# Design review: nanobody variants against ribosomal protein uS15

The target was small ribosomal subunit protein uS15.

Target sequence: MSITPERKQEMIKDYATKEGDTGSPEVQVAILTERITNLTEHFKIHKKDNHSRRGLLMMVSQRRRLLDYLKGKNVKRYEDLIGRLGIRK

Starting nanobody, numbered sequentially rather than by an antibody scheme: QLQLVETGGGLVKPGGSLRLSCVVSGFKVREYAMAWVRQAPGKELEWVSSINDFFGRIYYEDSVKGRFTISTDNAKNTLYLQMSSLKPEDTAVYYCARGALRTPDQDYWGQGTQVTVSS

A model of the two together, with the target as the first chain:
Amino acid sequence: MSITPERKQEMIKDYATKEGDTGSPEVQVAILTERITNLTEHFKIHKKDNHSRRGLLMMVSQRRRLLDYLKGKNVKRYEDLIGRLGIRK
Amino acid sequence: QLQLVETGGGLVKPGGSLRLSCVVSGFKVREYAMAWVRQAPGKELEWVSSINDFFGRIYYEDSVKGRFTISTDNAKNTLYLQMSSLKPEDTAVYYCARGALRTPDQDYWGQGTQVTVSS
């Protein structure tokens, strides 16, 4: 399921670390979180879709890697982001 | 400075309803994972419900599903827990909290509000 242009702009606006930011770990994590959420809903309906299950696992792993990168770069930004997502340290 | 202030607790008969409110300052409720956590007398903290409004995710502990509704009002920066069909087992101090979904382990806490369900 794709993200609408309007939703993407909302995510960029709310997660950008500075004006013009479209690619920071925060923005990338927000986009991944939206896709993970959408695919999780898809999987509840289409339980036999092994491609969607593999894709979900890959996105979860990618998000974790970005979170770990951010933790190493700036722990304060990392702690704020995981509190926004509701993920434990 | 972050502040979470719960109100709306009280004494209610079994089968009754209450709405808990948590007025938040210092951050926007829409932007963070928010939770209600409760503690009955002599018992451990028990996670009740969570919302991540930005991503449209709502979760409930099994024993409250269908009876409790978590929601937010972004204009008032307020988190709610609408409780219906209350049971004596729901008697607890209810805390508003921020930081984690589906766990009693939270980063920031309100002072709590007492809910007592008794005949």
């Amino acid at each position: 399921m794709s993200i609408t242009p309007e939703r993407k702009q909302e995510m960029i606006k709310d997660y950008a670390t500075k004006e013009g930011d479209t690619g920071s770990p925060e923005v990338q994590v927000a986009i991944l979180t939206e896709r993970i959420t959408n695919l999780t809903e898809h999987f509840k309906i289409h339980k036999k879709d092994n491609h969607s299950r593999r894709g979900l696992l890959m996105m979860v792993s990618q998000r974790r890697r970005l979170l770990d990168y951010l933790k190493g770069k700036n722990v304060k930004r990392y702690e704020d982001l995981i509190g926004r997502l509701g993920i434990r340290k | 400075q972050l502040q979470l202030v719960e109100t709306g607790g009280g004494l209610v008969k079994p089968g009754g309803s209450l709405r808990l409110s948590c007025v938040v300052s210092g951050f926007k409720v829409r932007e963070y994972a928010m939770a209600w956590v409760r503690q009955a007398p002599g018992k451990e903290l028990e996670w009740v419900s969570s919302i991540n409004d930005f991503f449209g995710r709502i979760y409930y502990e099994d024993s409250v599903k269908g009876r409790f509704t978590i929601s937010t009002d972004n204009a008032k920066n307020t988190l709610y827990l609408q409780m219906s069909s209350l049971k004596p087992e729901d008697t607890a101090v209810y805390y508003c909290a921020r930081g984690a979904l589906r766990t009693p382990d939270q980063d920031y806490w309100g002072q709590g509000t007492q809910v007592t369900v008794s005949s």

All structures and binding changes described here were predicted by computer, and none was measured in the lab.

## Phe54→Leu

After Phe54→Leu, the binder was predicted to hold the target far more loosely than the starting design did. In CDR2, Phe54 had rested against the target's helical residues Arg7, Glu10, Met11, Asp14 and Tyr15, with a backbone hydrogen bond to Arg7. The leucine variant could not be placed reliably, suggesting that a smaller, branched hydrophobe cannot replace the flat ring.

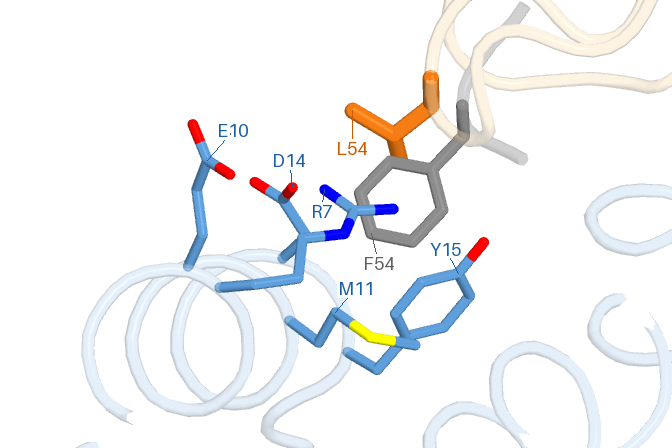
Phe54→Leu, with the old side chain gray, the new one orange, and target residues Arg7, Glu10, Met11, Asp14 and Tyr15 blue. These views use one predicted model apiece and draw its polar contacts as dashes; a bond that most other predictions lack is treated as absent in the text.

## Ala100→Asn

I'd call Ala100→Asn a heavy loser for predicted binding. Ala100, in CDR3, had lain against the target's Arg88, and with asparagine there was no dependable binding geometry. The mutation exchanged a methyl group for a polar amide, but the modest original contact does not explain so large a loss.

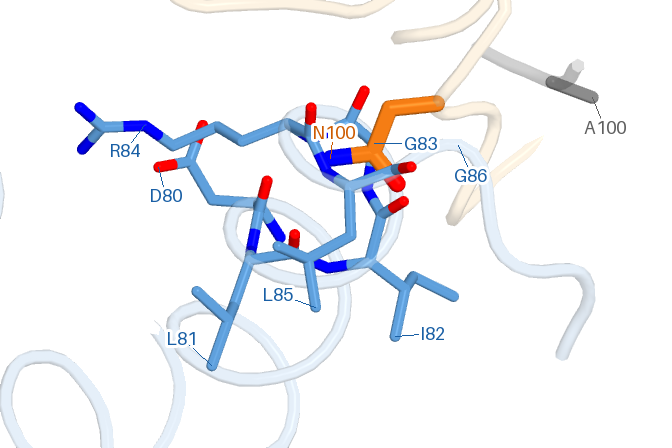
Ala100→Asn laid onto the earlier design's pose, beside target residues Asp80 through Gly86.

## Phe54→Asn

Think of Phe54→Asn as a major downgrade to modelled binding. The binder no longer had a well-defined position on the target. A short amide probably cannot cover the surface that the ring occupied around the target's Met11 and Tyr15, and it is more costly to remove from water.

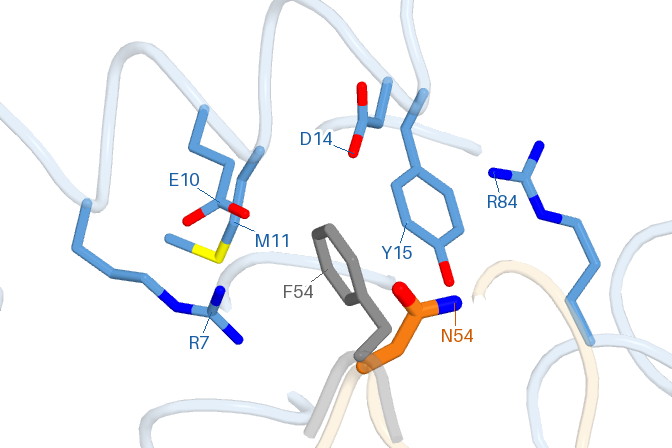
Phe54→Asn superimposed on the earlier pose, near target residues including Met11, Asp14 and Tyr15.

## Glu31→Tyr

After Glu31→Tyr, the binder was expected to hold on about as tightly as the starting design, which remained the current lead. Glu31, in CDR1, had only grazed the target's Arg84, whereas tyrosine leaned on the target's Asp14. Meanwhile, the target's Arg88 lost its packing with binder Ala100 and its salt bridge with binder Asp107, which may have cancelled any gain.

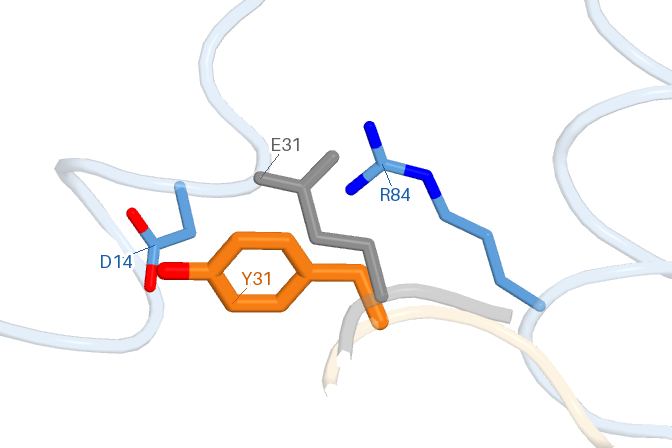
Glu31→Tyr with target residues Asp14 and Arg84.

## Asp105→Tyr

Asp105→Tyr was a loser for predicted binding, by a wide margin. This CDR3 aspartate had made only marginal contact with the target's Arg88, yet the variant gave no trustworthy complex. The contacts do not account for this, though losing a charge and adding a bulky ring might have altered the loop.

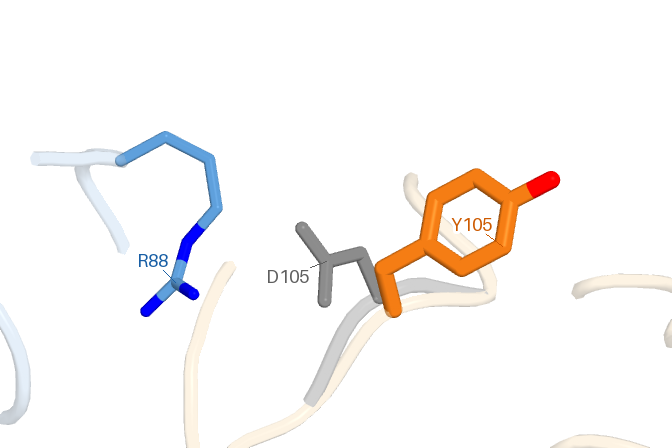
Asp105→Tyr laid onto the earlier pose, beside the target's Arg88.

## Phe55→Asp

Phe55→Asp amounted to a severe downgrade in computed binding. Phe55, in CDR2, had nestled among the target's Tyr15, Ala30, Thr33, Glu34 and Leu85. With aspartate, no convincing arrangement emerged. The likely cost was removing a large nonpolar surface while bringing a negative charge close to the target's Glu34.

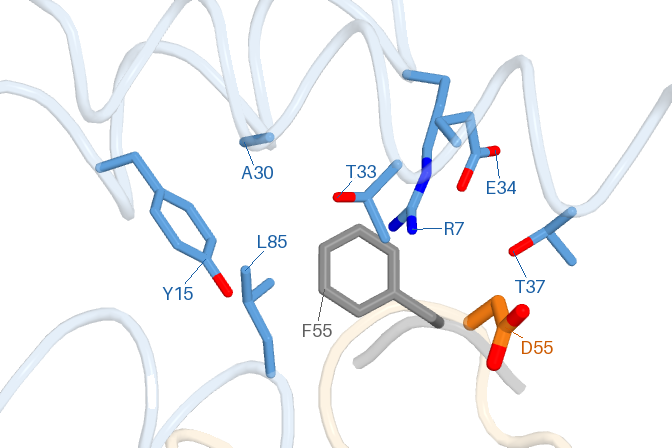
Phe55→Asp overlaid on the earlier pose, among target residues including Tyr15, Ala30, Glu34 and Leu85.

## Glu31→Leu

After Glu31→Leu, the binder was predicted to grip the target more tightly than the starting design, and this variant became the current lead. Glutamate's faint contact with the target's Arg84 gave way to leucine packing against the target's Asp14. Removing a negative charge near that aspartate plausibly helped. Tyrosine had done so too, but leucine came without the losses elsewhere.

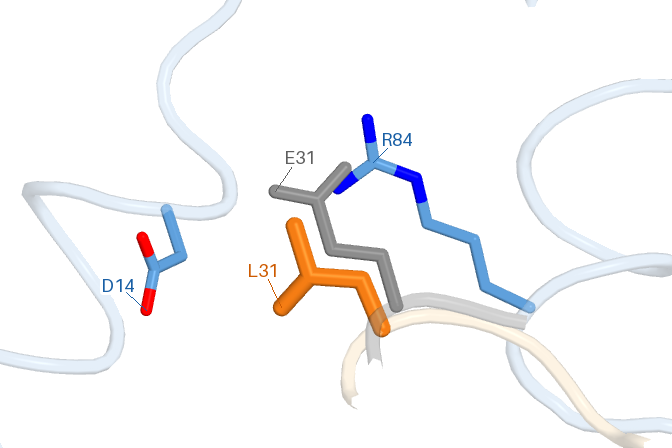
Glu31→Leu with target residues Asp14 and Arg84.

## Phe55→Val

I'd call Phe55→Val a big loser for predicted binding against the new lead. Valine kept the position hydrophobic, but the binder's placement became uncertain. Its short, branched side chain probably could not span the space between the target's Ala30, Thr33 and Leu85 as the ring had.

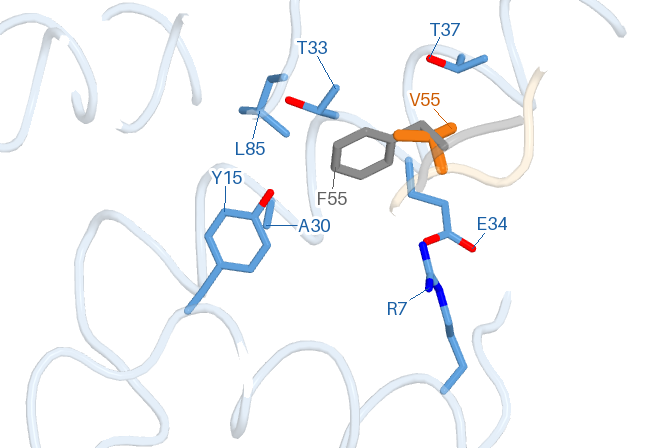
Phe55→Val among target residues including Tyr15, Ala30, Thr33 and Leu85.

## Arg57→Leu

Think of Arg57→Leu as an upgrade to modelled binding, and it joined Leu31 in the current lead. In CDR2, Arg57 had lain against the target's Thr37 and formed a salt bridge with its Glu41, but also sat near its positively charged Lys44. Leucine kept only the Thr37 contact. Relief of that repulsion may have outweighed the lost salt bridge.

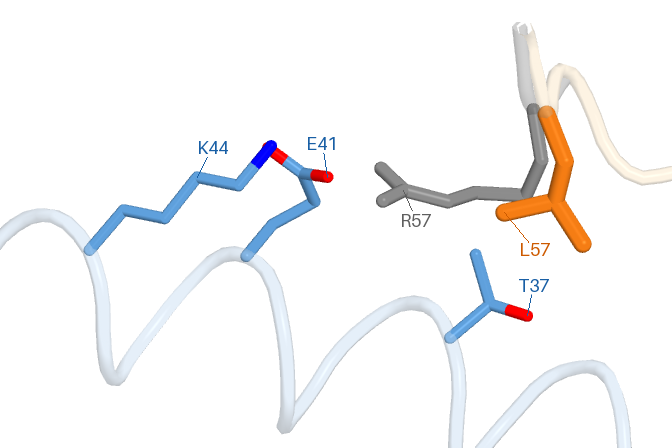
Arg57→Leu with target residues Thr37, Glu41 and Lys44.

## Arg30→Ser

After Arg30→Ser, the binder's predicted hold was looser than the current lead's. Arg30, in CDR1, had formed a salt bridge with the target's Glu10, while serine made no lasting contact. The arginine's reach and positive charge appeared to suit this acidic patch, and it stayed.

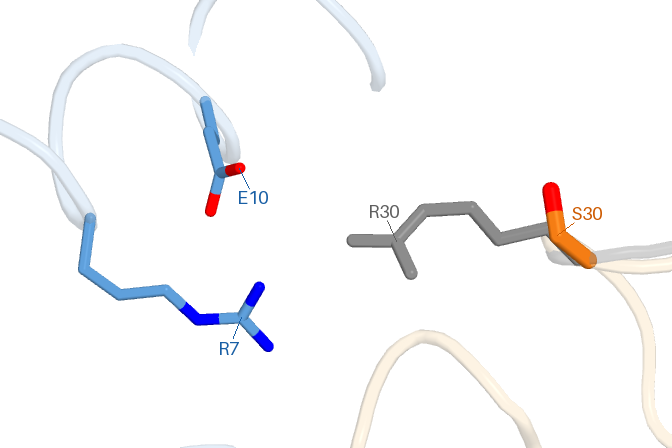
Arg30→Ser with target residues Arg7 and Glu10.

## Phe54→Tyr

Phe54→Tyr was a winner for predicted binding and was carried forward with Leu31 and Leu57. Tyrosine preserved the backbone hydrogen bond to the target's Arg7 and the packing against its Arg7, Met11, Asp14 and Tyr15. It also hydrogen-bonded to the target's Asp14 and to the backbone of Glu10, a target residue that phenylalanine had simply rested against. The added hydroxyl probably satisfied polar groups beside the ring without sacrificing the aromatic fit.

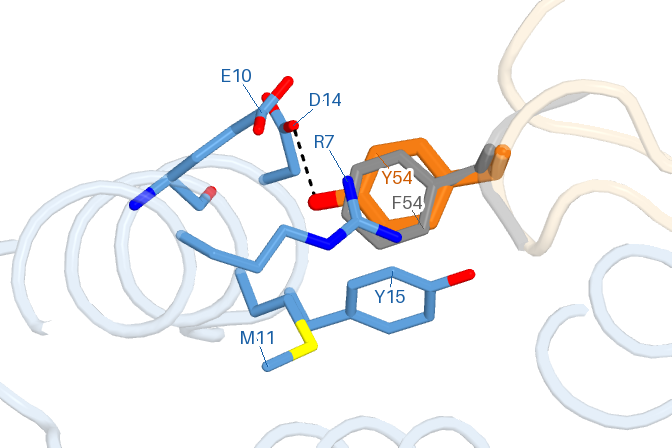
Phe54→Tyr with target residues Arg7, Glu10, Met11, Asp14 and Tyr15.

## Leu31→Gly

Leu31→Gly was a downgrade to computed binding. Leucine's contact with the target's Asp14 disappeared, as did a salt bridge that binder Arg30 made to the same residue in the current lead. New backbone hydrogen bonds, from Gly31 to the target's Arg84 and from binder Asp105 to the target's Arg88, did not make up the difference. Leucine may help steady CDR1 against the target, which flexible glycine would do poorly.

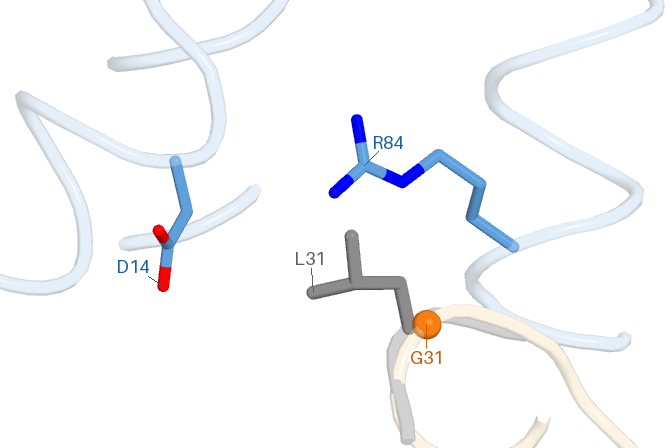
Leu31→Gly with target residues Asp14 and Arg84.

## Ala33→Val

After Ala33→Val, the binder was expected to hold on more loosely than the current lead. The backbone of Ala33, in CDR1, had hydrogen-bonded to the target's backbone at Gly83 and Arg84. Valine gained contact with the target's Leu85 and Gly86 but lost the Arg84 bond, and binder Asn52 lost its bond to the Leu85 backbone. The extra bulk probably pushed the closely paired chains apart.

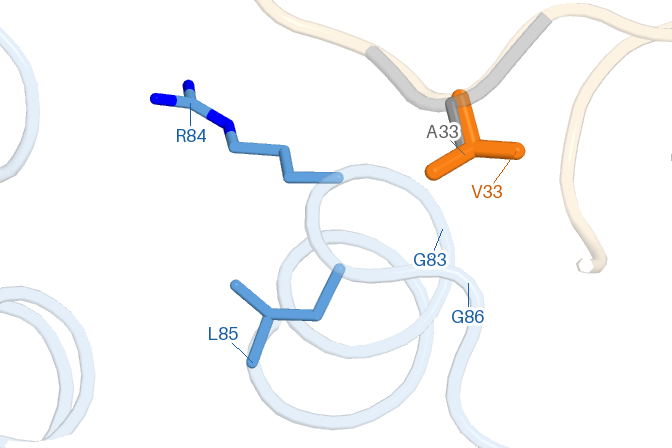
Ala33→Val with target residues Gly83, Arg84, Leu85 and Gly86.

## Ala100→Gln

I'd call Ala100→Gln neutral for predicted binding, and it was not adopted. In the current lead, Ala100 only brushed the target's Gly86, and glutamine merely skimmed target residues Gly86 through Lys89. Tolerance of this longer amide argues against size or polarity alone explaining the asparagine result, although that variant came from a different lead.

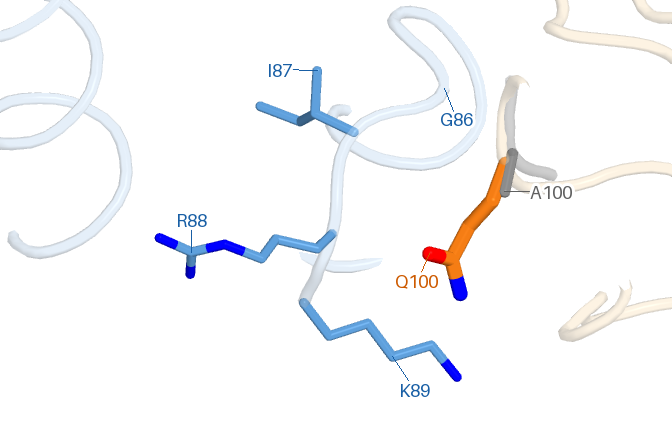
Ala100→Gln with target residues Gly86, Ile87, Arg88 and Lys89.

## Tyr32→Glu

Think of Tyr32→Glu as a steep downgrade to modelled binding. Tyr32, in CDR1, had hydrogen-bonded to the target's Asp80 and lain across its Asp80, Gly83 and Arg84. Glutamate retained only the Arg84 contact. Binder residues Arg30 and Leu31 also let go of the target's Asp14, and binder Ala33 lost its bond to Gly83. Removing the ring seems to have unsettled the loop, perhaps aggravated by repulsion from Asp80.

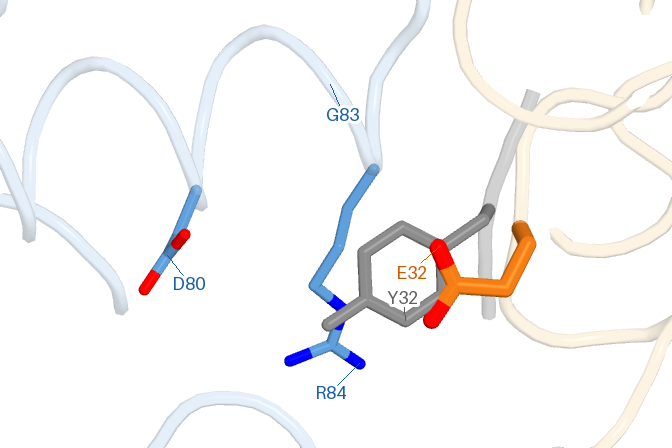
Tyr32→Glu with target residues Asp80, Gly83 and Arg84.

## Phe55→Glu

After Phe55→Glu, the predicted hold was far weaker than the current lead's. The ring had been seated against the target's Ala30, Thr33, Glu34 and Leu85, and the variant yielded no credible binding mode. Glutamate reaches farther than aspartate, but presumably brought the same mismatch of a carboxylate in a partly nonpolar site beside an acid.

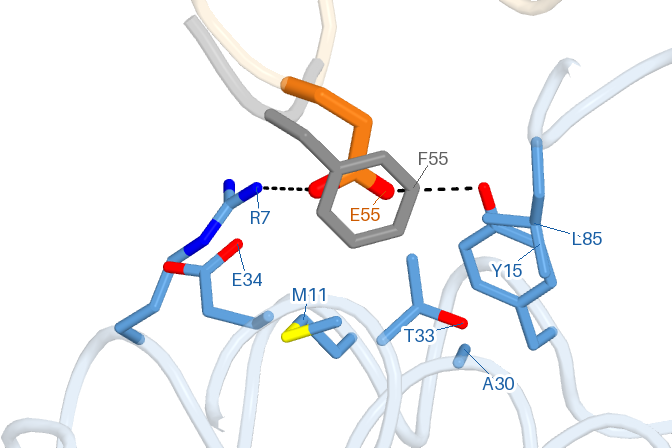
Phe55→Glu among target residues including Ala30, Thr33, Glu34 and Leu85.

## Leu57→Val

Leu57→Val came out neutral for predicted binding, so leucine stayed. Valine scarcely reached the target's Thr37, against which leucine had rested. That this cost little suggests the earlier gain at position 57 owed more to removing arginine than to leucine's particular fit.

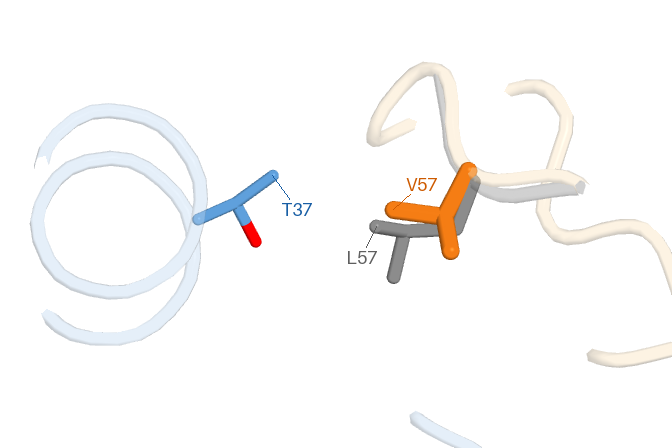
Leu57→Val with the target's Thr37.

## Asn52→Ile

Think of Asn52→Ile as a neutral mutation for computed binding, one that left the current lead unchanged. Asn52, in CDR2, had hydrogen-bonded to the target's backbone at Arg84 and Leu85. Isoleucine's side chain cannot form such bonds and instead pressed against Leu85, apparently a roughly even exchange of polar for nonpolar contact.

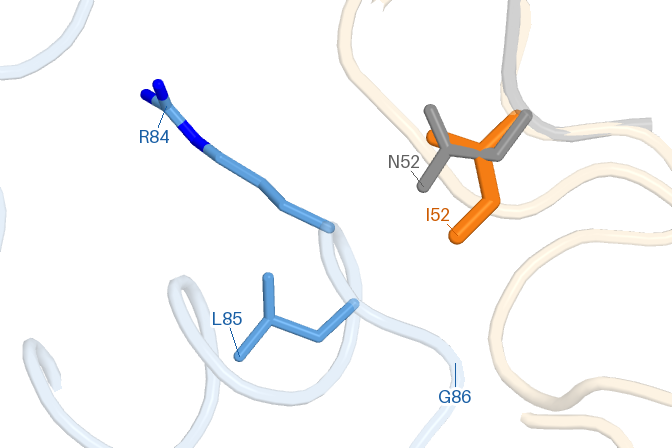
Asn52→Ile with target residues Arg84, Leu85 and Gly86.

## Tyr32→Leu

After Tyr32→Leu, the binder was predicted to hold on much more loosely than the current lead. Leucine kept contact with the target's Arg84 but not with its Asp80 or Gly83. Binder Leu31 also parted from the target's Asp14, and binder Ala33 lost its bond to Gly83. Since an uncharged replacement fared much like glutamate, the missing ring and hydroxyl were probably the main problem in both.

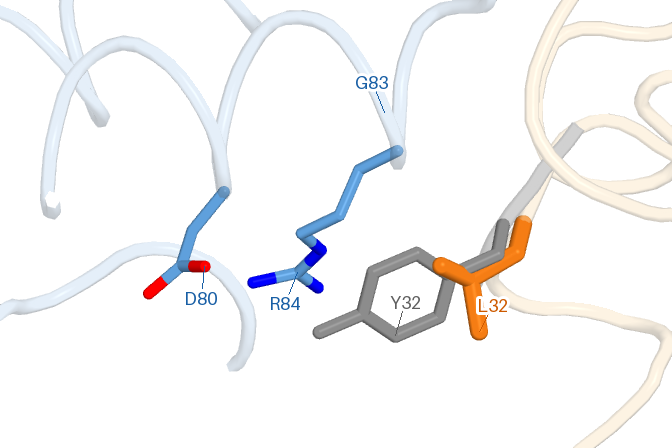
Tyr32→Leu with target residues Asp80, Gly83 and Arg84.

## The final design and what the predictions favor

The best design combined Glu31→Leu, Phe54→Tyr and Arg57→Leu. Its predicted binding was far better than the starting design's, and its interface was modelled with confidence.

Final sequence: QLQLVETGGGLVKPGGSLRLSCVVSGFKVRLYAMAWVRQAPGKELEWVSSINDYFGLIYYEDSVKGRFTISTDNAKNTLYLQMSSLKPEDTAVYYCARGALRTPDQDYWGQGTQVTVSS

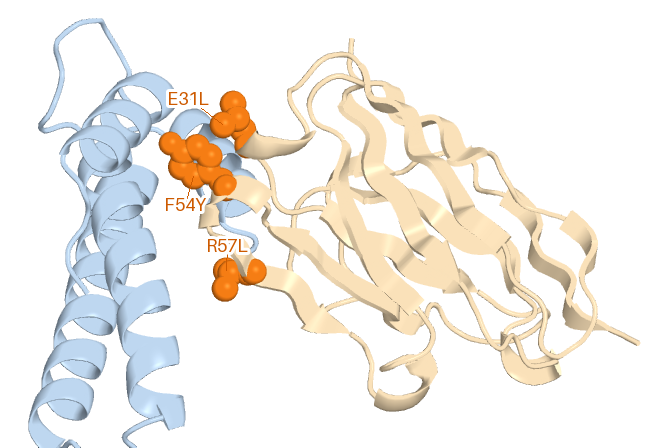
The whole final complex, with the target pale blue, the binder pale orange, and the mutated side chains Leu31, Tyr54 and Leu57 as orange spheres.

Against uS15, the predictions favor an interface carried by the binder's aromatic side chains: tyrosine at 32 against the target's Asp80, Gly83 and Arg84; tyrosine at 54 along its Arg7 to Tyr15 stretch; and phenylalanine at 55 among its Ala30, Thr33, Glu34 and Leu85. Every nonaromatic replacement tried at these positions sharply weakened predicted binding.

Around those rings, they favor arginine at 30 for the target's Glu10 and Asp14, leucine at 31, a small alanine at 33 that lets the backbones pair, and leucine or valine at 57. Position 52 accepted asparagine or isoleucine. In the final design, CDR3 engaged the target's Gly86 through Leu101, which was never varied.

The predictions argue against glycine at 31, valine's added bulk at 33, acids at 32 or 55, and arginine at 57 near the target's Lys44. They also call for care in CDR3, where asparagine at 100 and tyrosine at 105 were very costly even though the residues they replaced made little contact.